# A helical minibinder against a VAC14 homolog

The starting design was a 64-residue minibinder whose four helices and connecting loops lay against a helical surface of the protein VAC14 homolog from flowering plants (Mesangiospermae).

Target sequence, possibly a single domain of the protein: MADALSVIPAAVLRNLSDKLYEKRKNAALEVEGIVKQLAAAGDHDKITAVIKLLTTEFTYSPQSNHRKGGLIGLAAATVGLTTEAAQHLEVSFCI

Starting binder sequence: SKEEEEYVKKLFKFLGLKPNDKEIVESFIATLEDEEFKELISKFSKKFLKKLIKIMKKYAEKLN

The predicted pose of the binder on its target:
Amino acid sequence: MADALSVIPAAVLRNLSDKLYEKRKNAALEVEGIVKQLAAAGDHDKITAVIKLLTTEFTYSPQSNHRKGGLIGLAAATVGLTTEAAQHLEVSFCI
Amino acid sequence: SKEEEEYVKKLFKFLGLKPNDKEIVESFIATLEDEEFKELISKFSKKFLKKLIKIMKKYAEKLN
Repeated sequence: MADALSVIPAAVLRNLSDKLYEKRKNAALEVEGIVKQLAAAGDHDKITAVIKLLTTEFTYSPQSNHRKGGLIGLAAATVGLTTEAAQHLEVSFCI
Repeated sequence: SKEEEEYVKKLFKFLGLKPNDKEIVESFIATLEDEEFKELISKFSKKFLKKLIKIMKKYAEKLN
């Protein structure tokens, strides 16, 4: 499923692997907001797609800036899942 | 506790991260602890973030 590309702007993904920490950090904040909105909407399929994109294309990339961006992106996504709808955290760990 | 340990394993499984890889676990903790990151992240989640860091550090101590 390529639904993650429909929810994360291309510019955010480019900045997430930027050489500059400030750009990666700001892109991660965008990811937090997106995941928060998806969690509030109960759109678990899109949340899973976003997580999968970050892990496979960034965190485990052979490129160093992608790995750094993936880690901060996943950290931001995890934080985004813990909004007032914290009961969705159980769903986020999908058994 | 066992519940906290299982939470971390389930979280990492959901994220697609290897929970027995100490380097990735410690890198994730360092990312969460970054003061600039904390300041920019939603205020709704600060209590959760503090708890997550605590349980992640305990989990990391069990890894070699």

All structures and outcomes described here were computed predictions rather than measurements.

The interface was mostly hydrophobic. In the binder's first helix, Y7 and L11 met target F93, while F14 and L15 rested on target I51. In the following loop, binder L17 and K18 engaged target Y60. Binder F28, T31, L32 and F37, from the second and third helices, covered the target helix from I72 to A76, and binder F48 reached target T78, T82 and L89. At a more polar edge, binder D34 formed a hydrogen bond with target Y21, and binder E36 made a salt bridge with target K25.

Each variant was made from the best design so far, called the parent, and compared with it. All substitutions were in the binder.

## K to P at position 18, K to R at position 51

This pair gave a large predicted loss. Binder K18 had made a backbone hydrogen bond to target Y60, whereas proline only grazed that residue. Binder L17 shifted from target Y60 to L71, although binder G16 acquired a backbone bond to Y60. Neither side chain at position 51 held a steady contact. Proline restricts the backbone and lacks an amide hydrogen, so a disturbed loop was a plausible cause, though the substitutions were not separated.

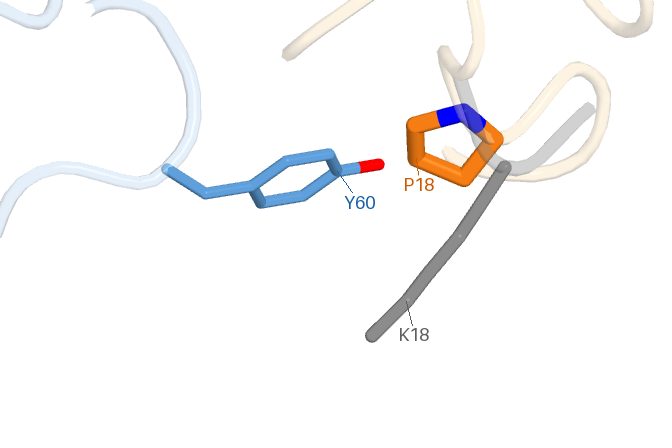
K to P at position 18 beside target Y60, with the old side chain in gray, the new one in orange and the target in blue. Each close-up shows one of several predicted models, with close polar atoms joined by dashes; only those that persist from model to model count as bonds in the text.

## F to V at position 14, L to F at position 49

A large loss was predicted, and the variant could not be placed reliably on the target. Binder F14 had spanned target I51 and L81, a reach that valine probably lacked. Binder L49 had only brushed target V79, but a bulkier ring there may have disturbed the binder's own packing.

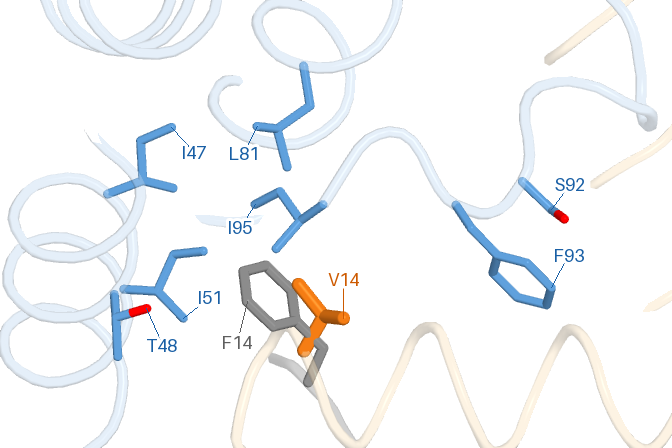
V in place of F at binder position 14, with target I51, L81 and F93.

## L to F at position 15, S to F at position 42

The two phenylalanines brought a large predicted loss and left the binding mode uncertain. Binder L15 had fitted against target I51 while its backbone bonded to target T55, and binder S42 had skimmed target E32 from a loop. The rings may have crowded the first site or been poorly matched to the acidic neighbour at the second.

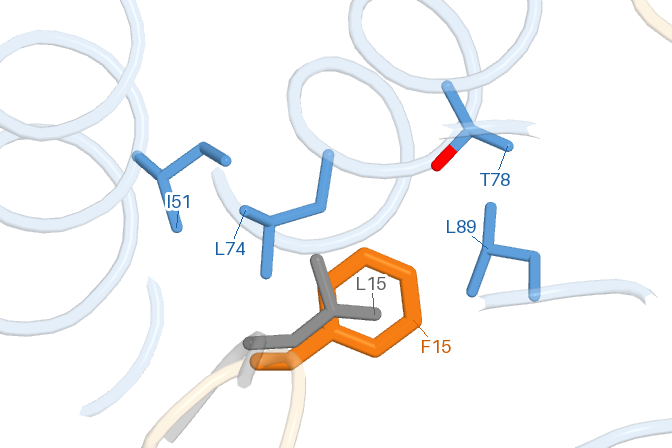
L to F at position 15 among target I51, L74, T78 and L89.

## F to L at position 28, L to Q at position 52

The result was a large predicted loss, with no dependable arrangement of the complex. Binder F28 had covered target L74 and A75, and leucine offered less surface for that role. Binder L52 had scarcely reached target T78, so polar glutamine may have mattered more to the binder's fold than to the interface.

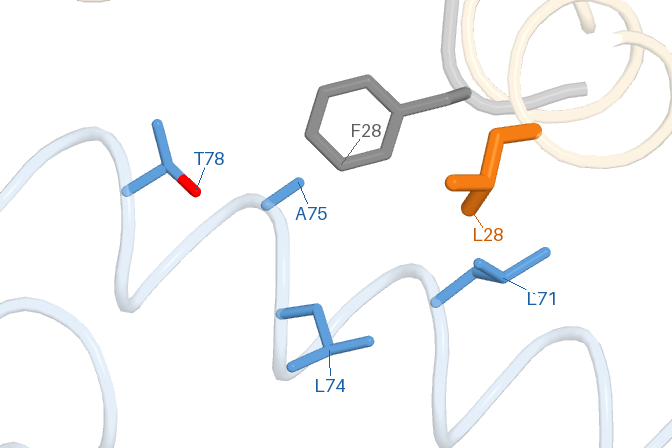
F to L at position 28 with target L71, L74, A75 and T78.

## F to A at position 28, F to Y at position 44

This variant also suffered a large predicted loss and found no clear seat on the target. Alanine removed the ring that had lain over target L74 and A75. Tyrosine added only a hydroxyl to binder F44, which had no stable target contact. Position 28 was therefore the likelier cause.

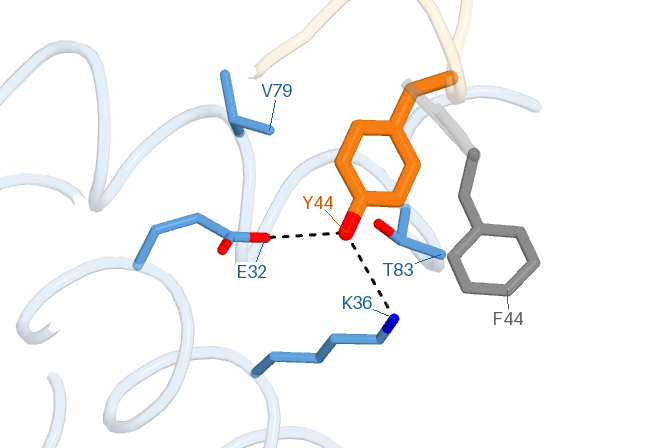
F to Y at position 44, shown with target E32, K36, V79 and T83.

## L to M at positions 15 and 32

The methionines produced a predicted loss. Binder M15 kept the contact with target I51 and the backbone bond to T55, and also reached target L74. However, binder M32 made only glancing contact with target A75, where leucine had sat firmly, and binder F48 lost target T78. Flexible methionine preserved the hydrophobic character of these sites but apparently not the overall fit.

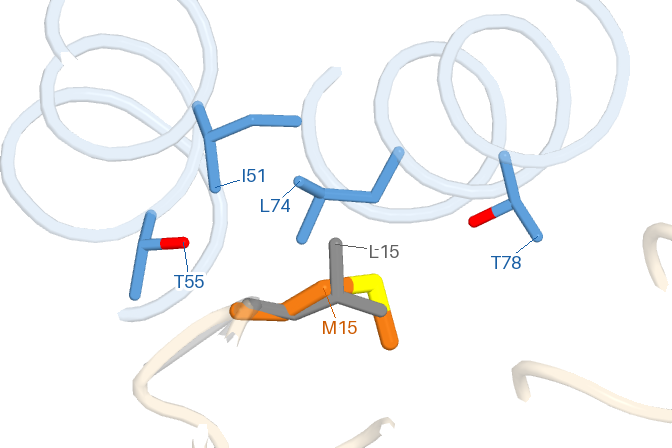
L to M at position 15 beside target I51, T55, L74 and T78.

## L to M at position 17, F to I at position 28

Here the predicted loss was large, and the binder's orientation was unresolved. In the parent, binder L17 had touched target Y60 and L74, and binder F28 had touched target L74 and A75. Both substitutions thus altered the cover over L74, which a flexible chain and a smaller, branched one may have been unable to reproduce.

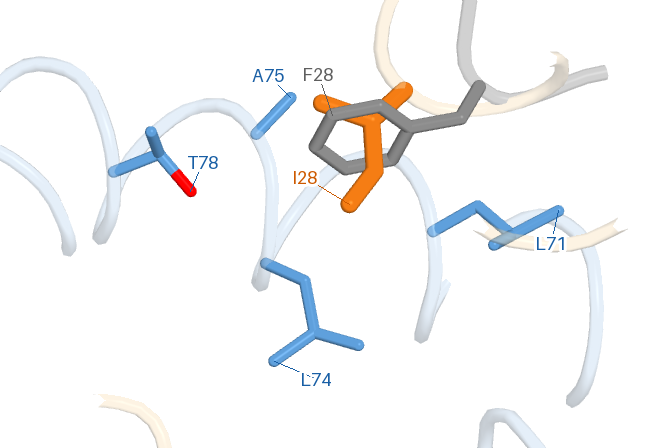
I in place of F at binder position 28, with target L71, L74, A75 and T78.

## F to S at position 14, F to Y at position 28

A large predicted loss followed, without a trustworthy model of the complex. Serine gave up the hydrophobic bulk that had met target I51 and L81. Tyrosine retained a ring but brought a hydroxyl to the site facing nonpolar target L74 and A75. Either change could have been responsible.

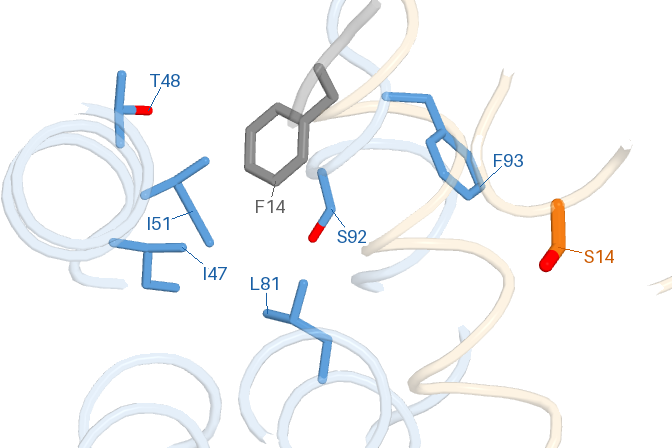
F to S at position 14, with the variant laid onto the parent's pose near target I51, L81 and F93.

## G to A at position 16, L to K at position 40

Together these gave a predicted loss. Binder A16 settled against target T55, which glycine had hardly reached. Binder K40 kept leucine's contact with target L29 but lost that with target K25. Repulsion between the lysines was one possible reason, and reduced loop freedom at position 16 was another.

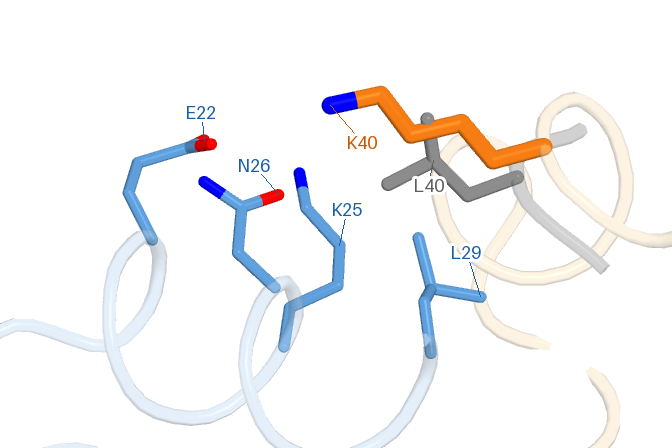
L to K at position 40 with target E22, K25, N26 and L29.

## F to Y at position 14, L to T at position 32

The prediction was again a loss. Binder Y14 preserved the contacts with target I51 and L81, but the shorter, more polar T32 nearly let go of target A75. Elsewhere, binder K18 replaced L17 against target Y60, and binder F37 gained target V79. As with methionine at position 32, poorer cover of target A75 may have contributed.

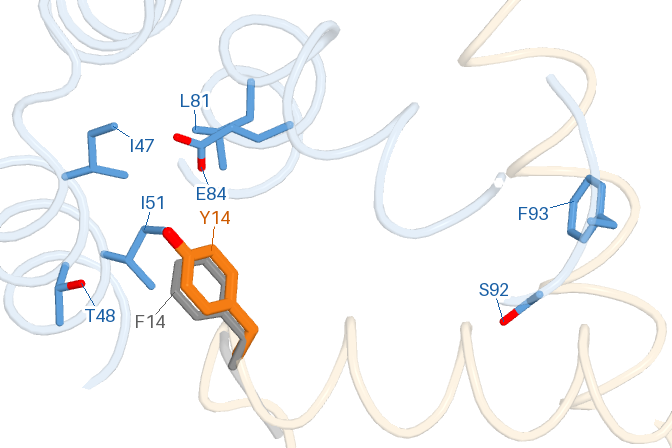
F to Y at position 14 among target I51, L81, E84 and F93.

## K to I at position 18, T to W at position 31

These substitutions led to a large predicted loss and no convincing placement. Isoleucine may have strained the loop whose backbone had bonded to target Y60. Tryptophan may have been too large for the space that binder T31 had occupied against target I72.

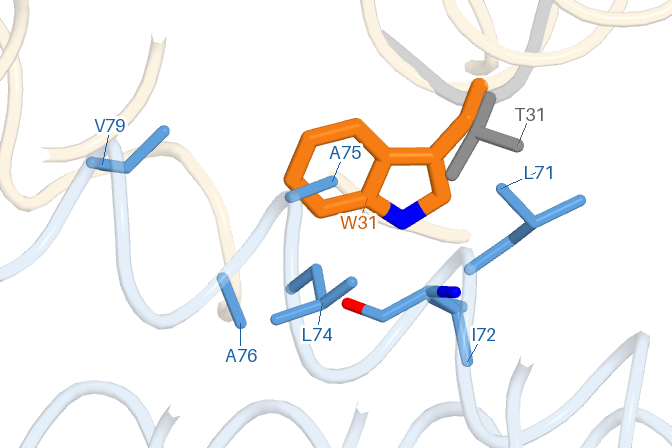
T to W at position 31, with the variant superimposed on the parent's pose beside target L71, I72 and A75.

## F to Q at position 14, L to R at position 40

This variant registered a predicted loss. Binder Q14 only skimmed target I51, L89 and E90, in place of the ring's firm contacts with target I51 and L81. Binder R40, like lysine before it, retained target L29 but not K25. Lost hydrophobic surface and an unfavorable positive charge were both reasonable explanations. The starting design remained the parent.

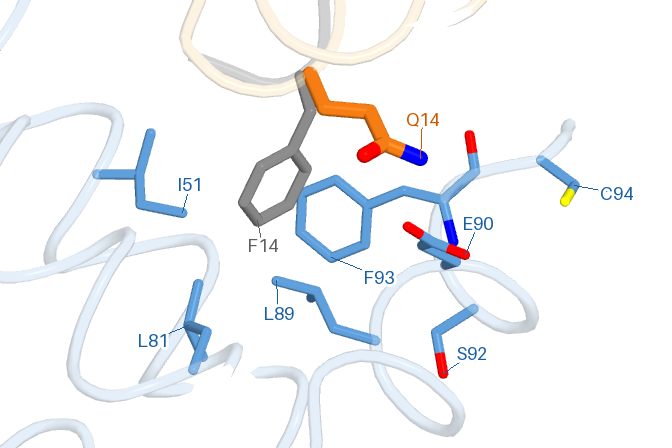
F to Q at position 14 with target I51, L81, L89 and E90.

## L to G at position 40, K to R at position 51

This pair gave a large predicted gain. Glycine gave up leucine's packing against target K25 and L29, making only light contact with target L29 and E32. Binder R51 just reached target E90 and F93, where lysine had held no steady contact. Binder F28 gained target L71 and binder D34 packed against target Y21, while the salt bridge from binder E36 to target K25 disappeared.

Removing the side chain at position 40 may have let neighbouring residues sit closer, which lysine and arginine would not have allowed. R51 had earlier accompanied a large loss alongside P18, but neither substitution was tested alone. Both were carried forward in the new parent.

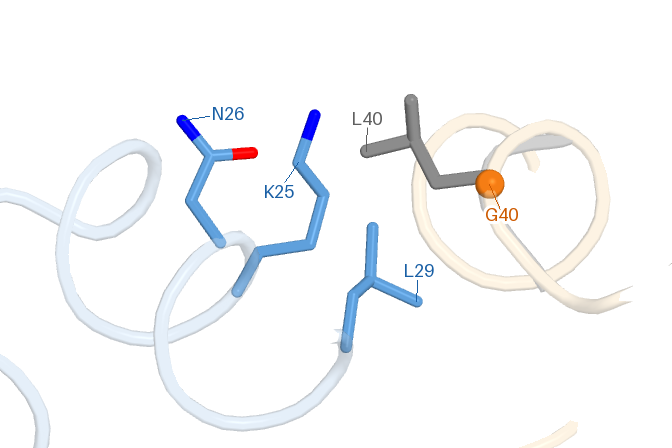
L to G at position 40 beside target K25, N26 and L29.

## F to G at position 28, T to F at position 31

Against the new parent, the predicted loss was large. Glycine abandoned the contacts of binder F28 with target L71, L74 and A75. Binder F31 kept target I72 and added A75, while binder S42 lost a backbone hydrogen bond to target E32. A ring one helical turn away apparently could not replace the ring at position 28.

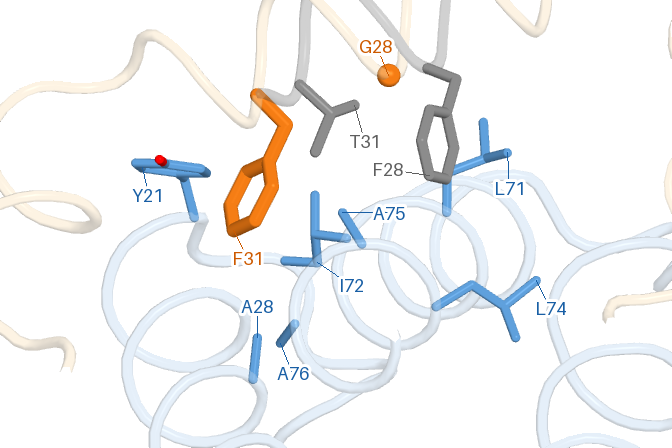
F to G at position 28 and T to F at position 31, with target L71, I72, L74 and A75.

## T to E at position 31, D to N at position 34

A gain was predicted for this variant. Binder E31 lay against target L71 as well as I72, and binder N34 kept both the hydrogen bond and the packing with target Y21. Binder I24 took over the contact with target L71 from binder F28.

Glutamate's methylene groups may have supplied useful reach without the bulk of tryptophan or phenylalanine. The unchanged contacts at position 34 did not reveal whether removing its charge helped. Both substitutions were kept, and this variant became the parent.

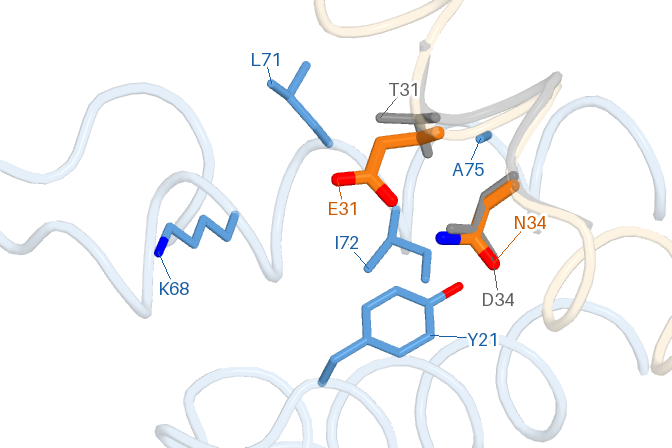
T to E at position 31 and D to N at position 34, with target Y21, K68, L71 and I72.

## Y to F at position 7, F to E at position 44

The prediction was essentially unchanged. Binder F7 met target F93 as tyrosine had, and binder E44 formed a salt bridge with target K36 from a previously unengaged position. Other contacts were traded: binder I24 lost target Y60 and L71, while binder G16, F28 and I41 gained target Y60, L71 and L29, respectively. The new ion pair came with no net advantage, and the parent was retained.

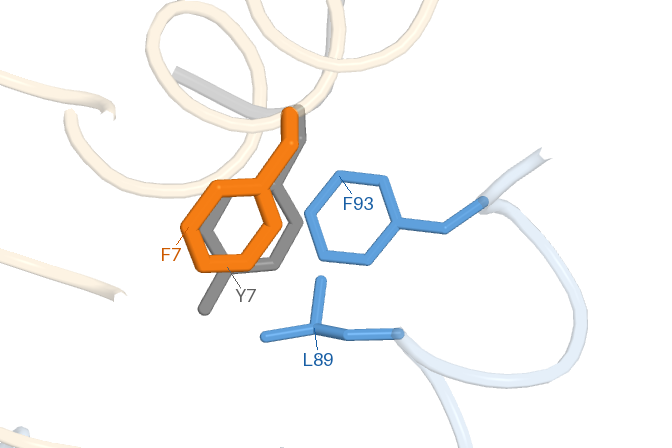
Y to F at position 7 beside target L89 and F93.

## Y to F at position 7, I to V at position 53

Neither a clear gain nor a loss was predicted. The ring at position 7 again stayed on target F93, suggesting that its hydroxyl was dispensable. Position 53 had no lasting target contact with either side chain. Binder S45 gained a hydrogen bond to target E32 without evident benefit, and the parent stood.

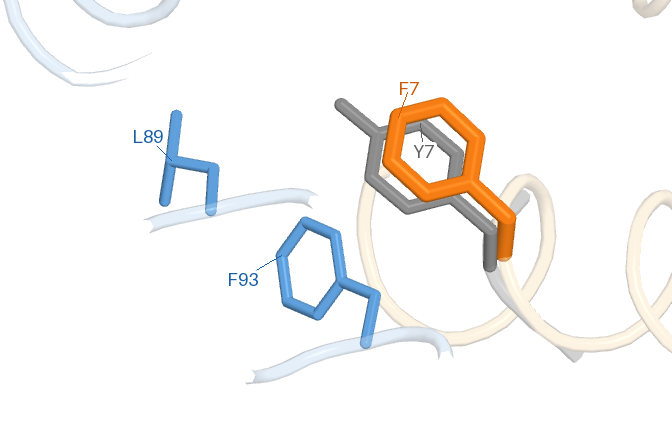
F in place of Y at binder position 7, with target L89 and F93.

## The final design and what the target favored

The best design carried T to E at position 31, D to N at position 34, L to G at position 40 and K to R at position 51. It showed a large predicted gain over the start and a confidently modelled interface, in which binder R51 rested against target E90.

Final binder sequence: SKEEEEYVKKLFKFLGLKPNDKEIVESFIAELENEEFKEGISKFSKKFLKRLIKIMKKYAEKLN

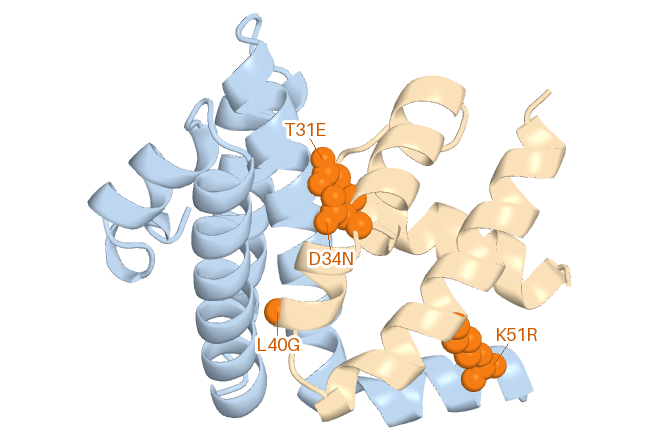
The final complex, with the target in pale blue, the binder in pale orange and the side chains that differ from the start as orange spheres.

The predictions favored a closely fitted hydrophobic face. It was carried by binder F14 and L15 on target I51, binder L17 on target Y60 and L74, and binder F28 and L32 over target A75. Every variant that replaced one of these residues lost ground, and always heavily when F28 was involved, although paired substitutions left individual contributions uncertain. Binder L11, I24, F37, I41 and F48 extended this face but were never varied.

Around it, the predictions favored glutamate at position 31 against target L71 and I72, together with asparagine at position 34 bonding to target Y21. They also favored glycine at position 40 together with arginine at position 51, and accepted either tyrosine or phenylalanine at position 7. They disfavored variants with bulky rings at position 31, long cationic side chains at position 40, proline or isoleucine at position 18, or smaller or more polar replacements on the hydrophobic face.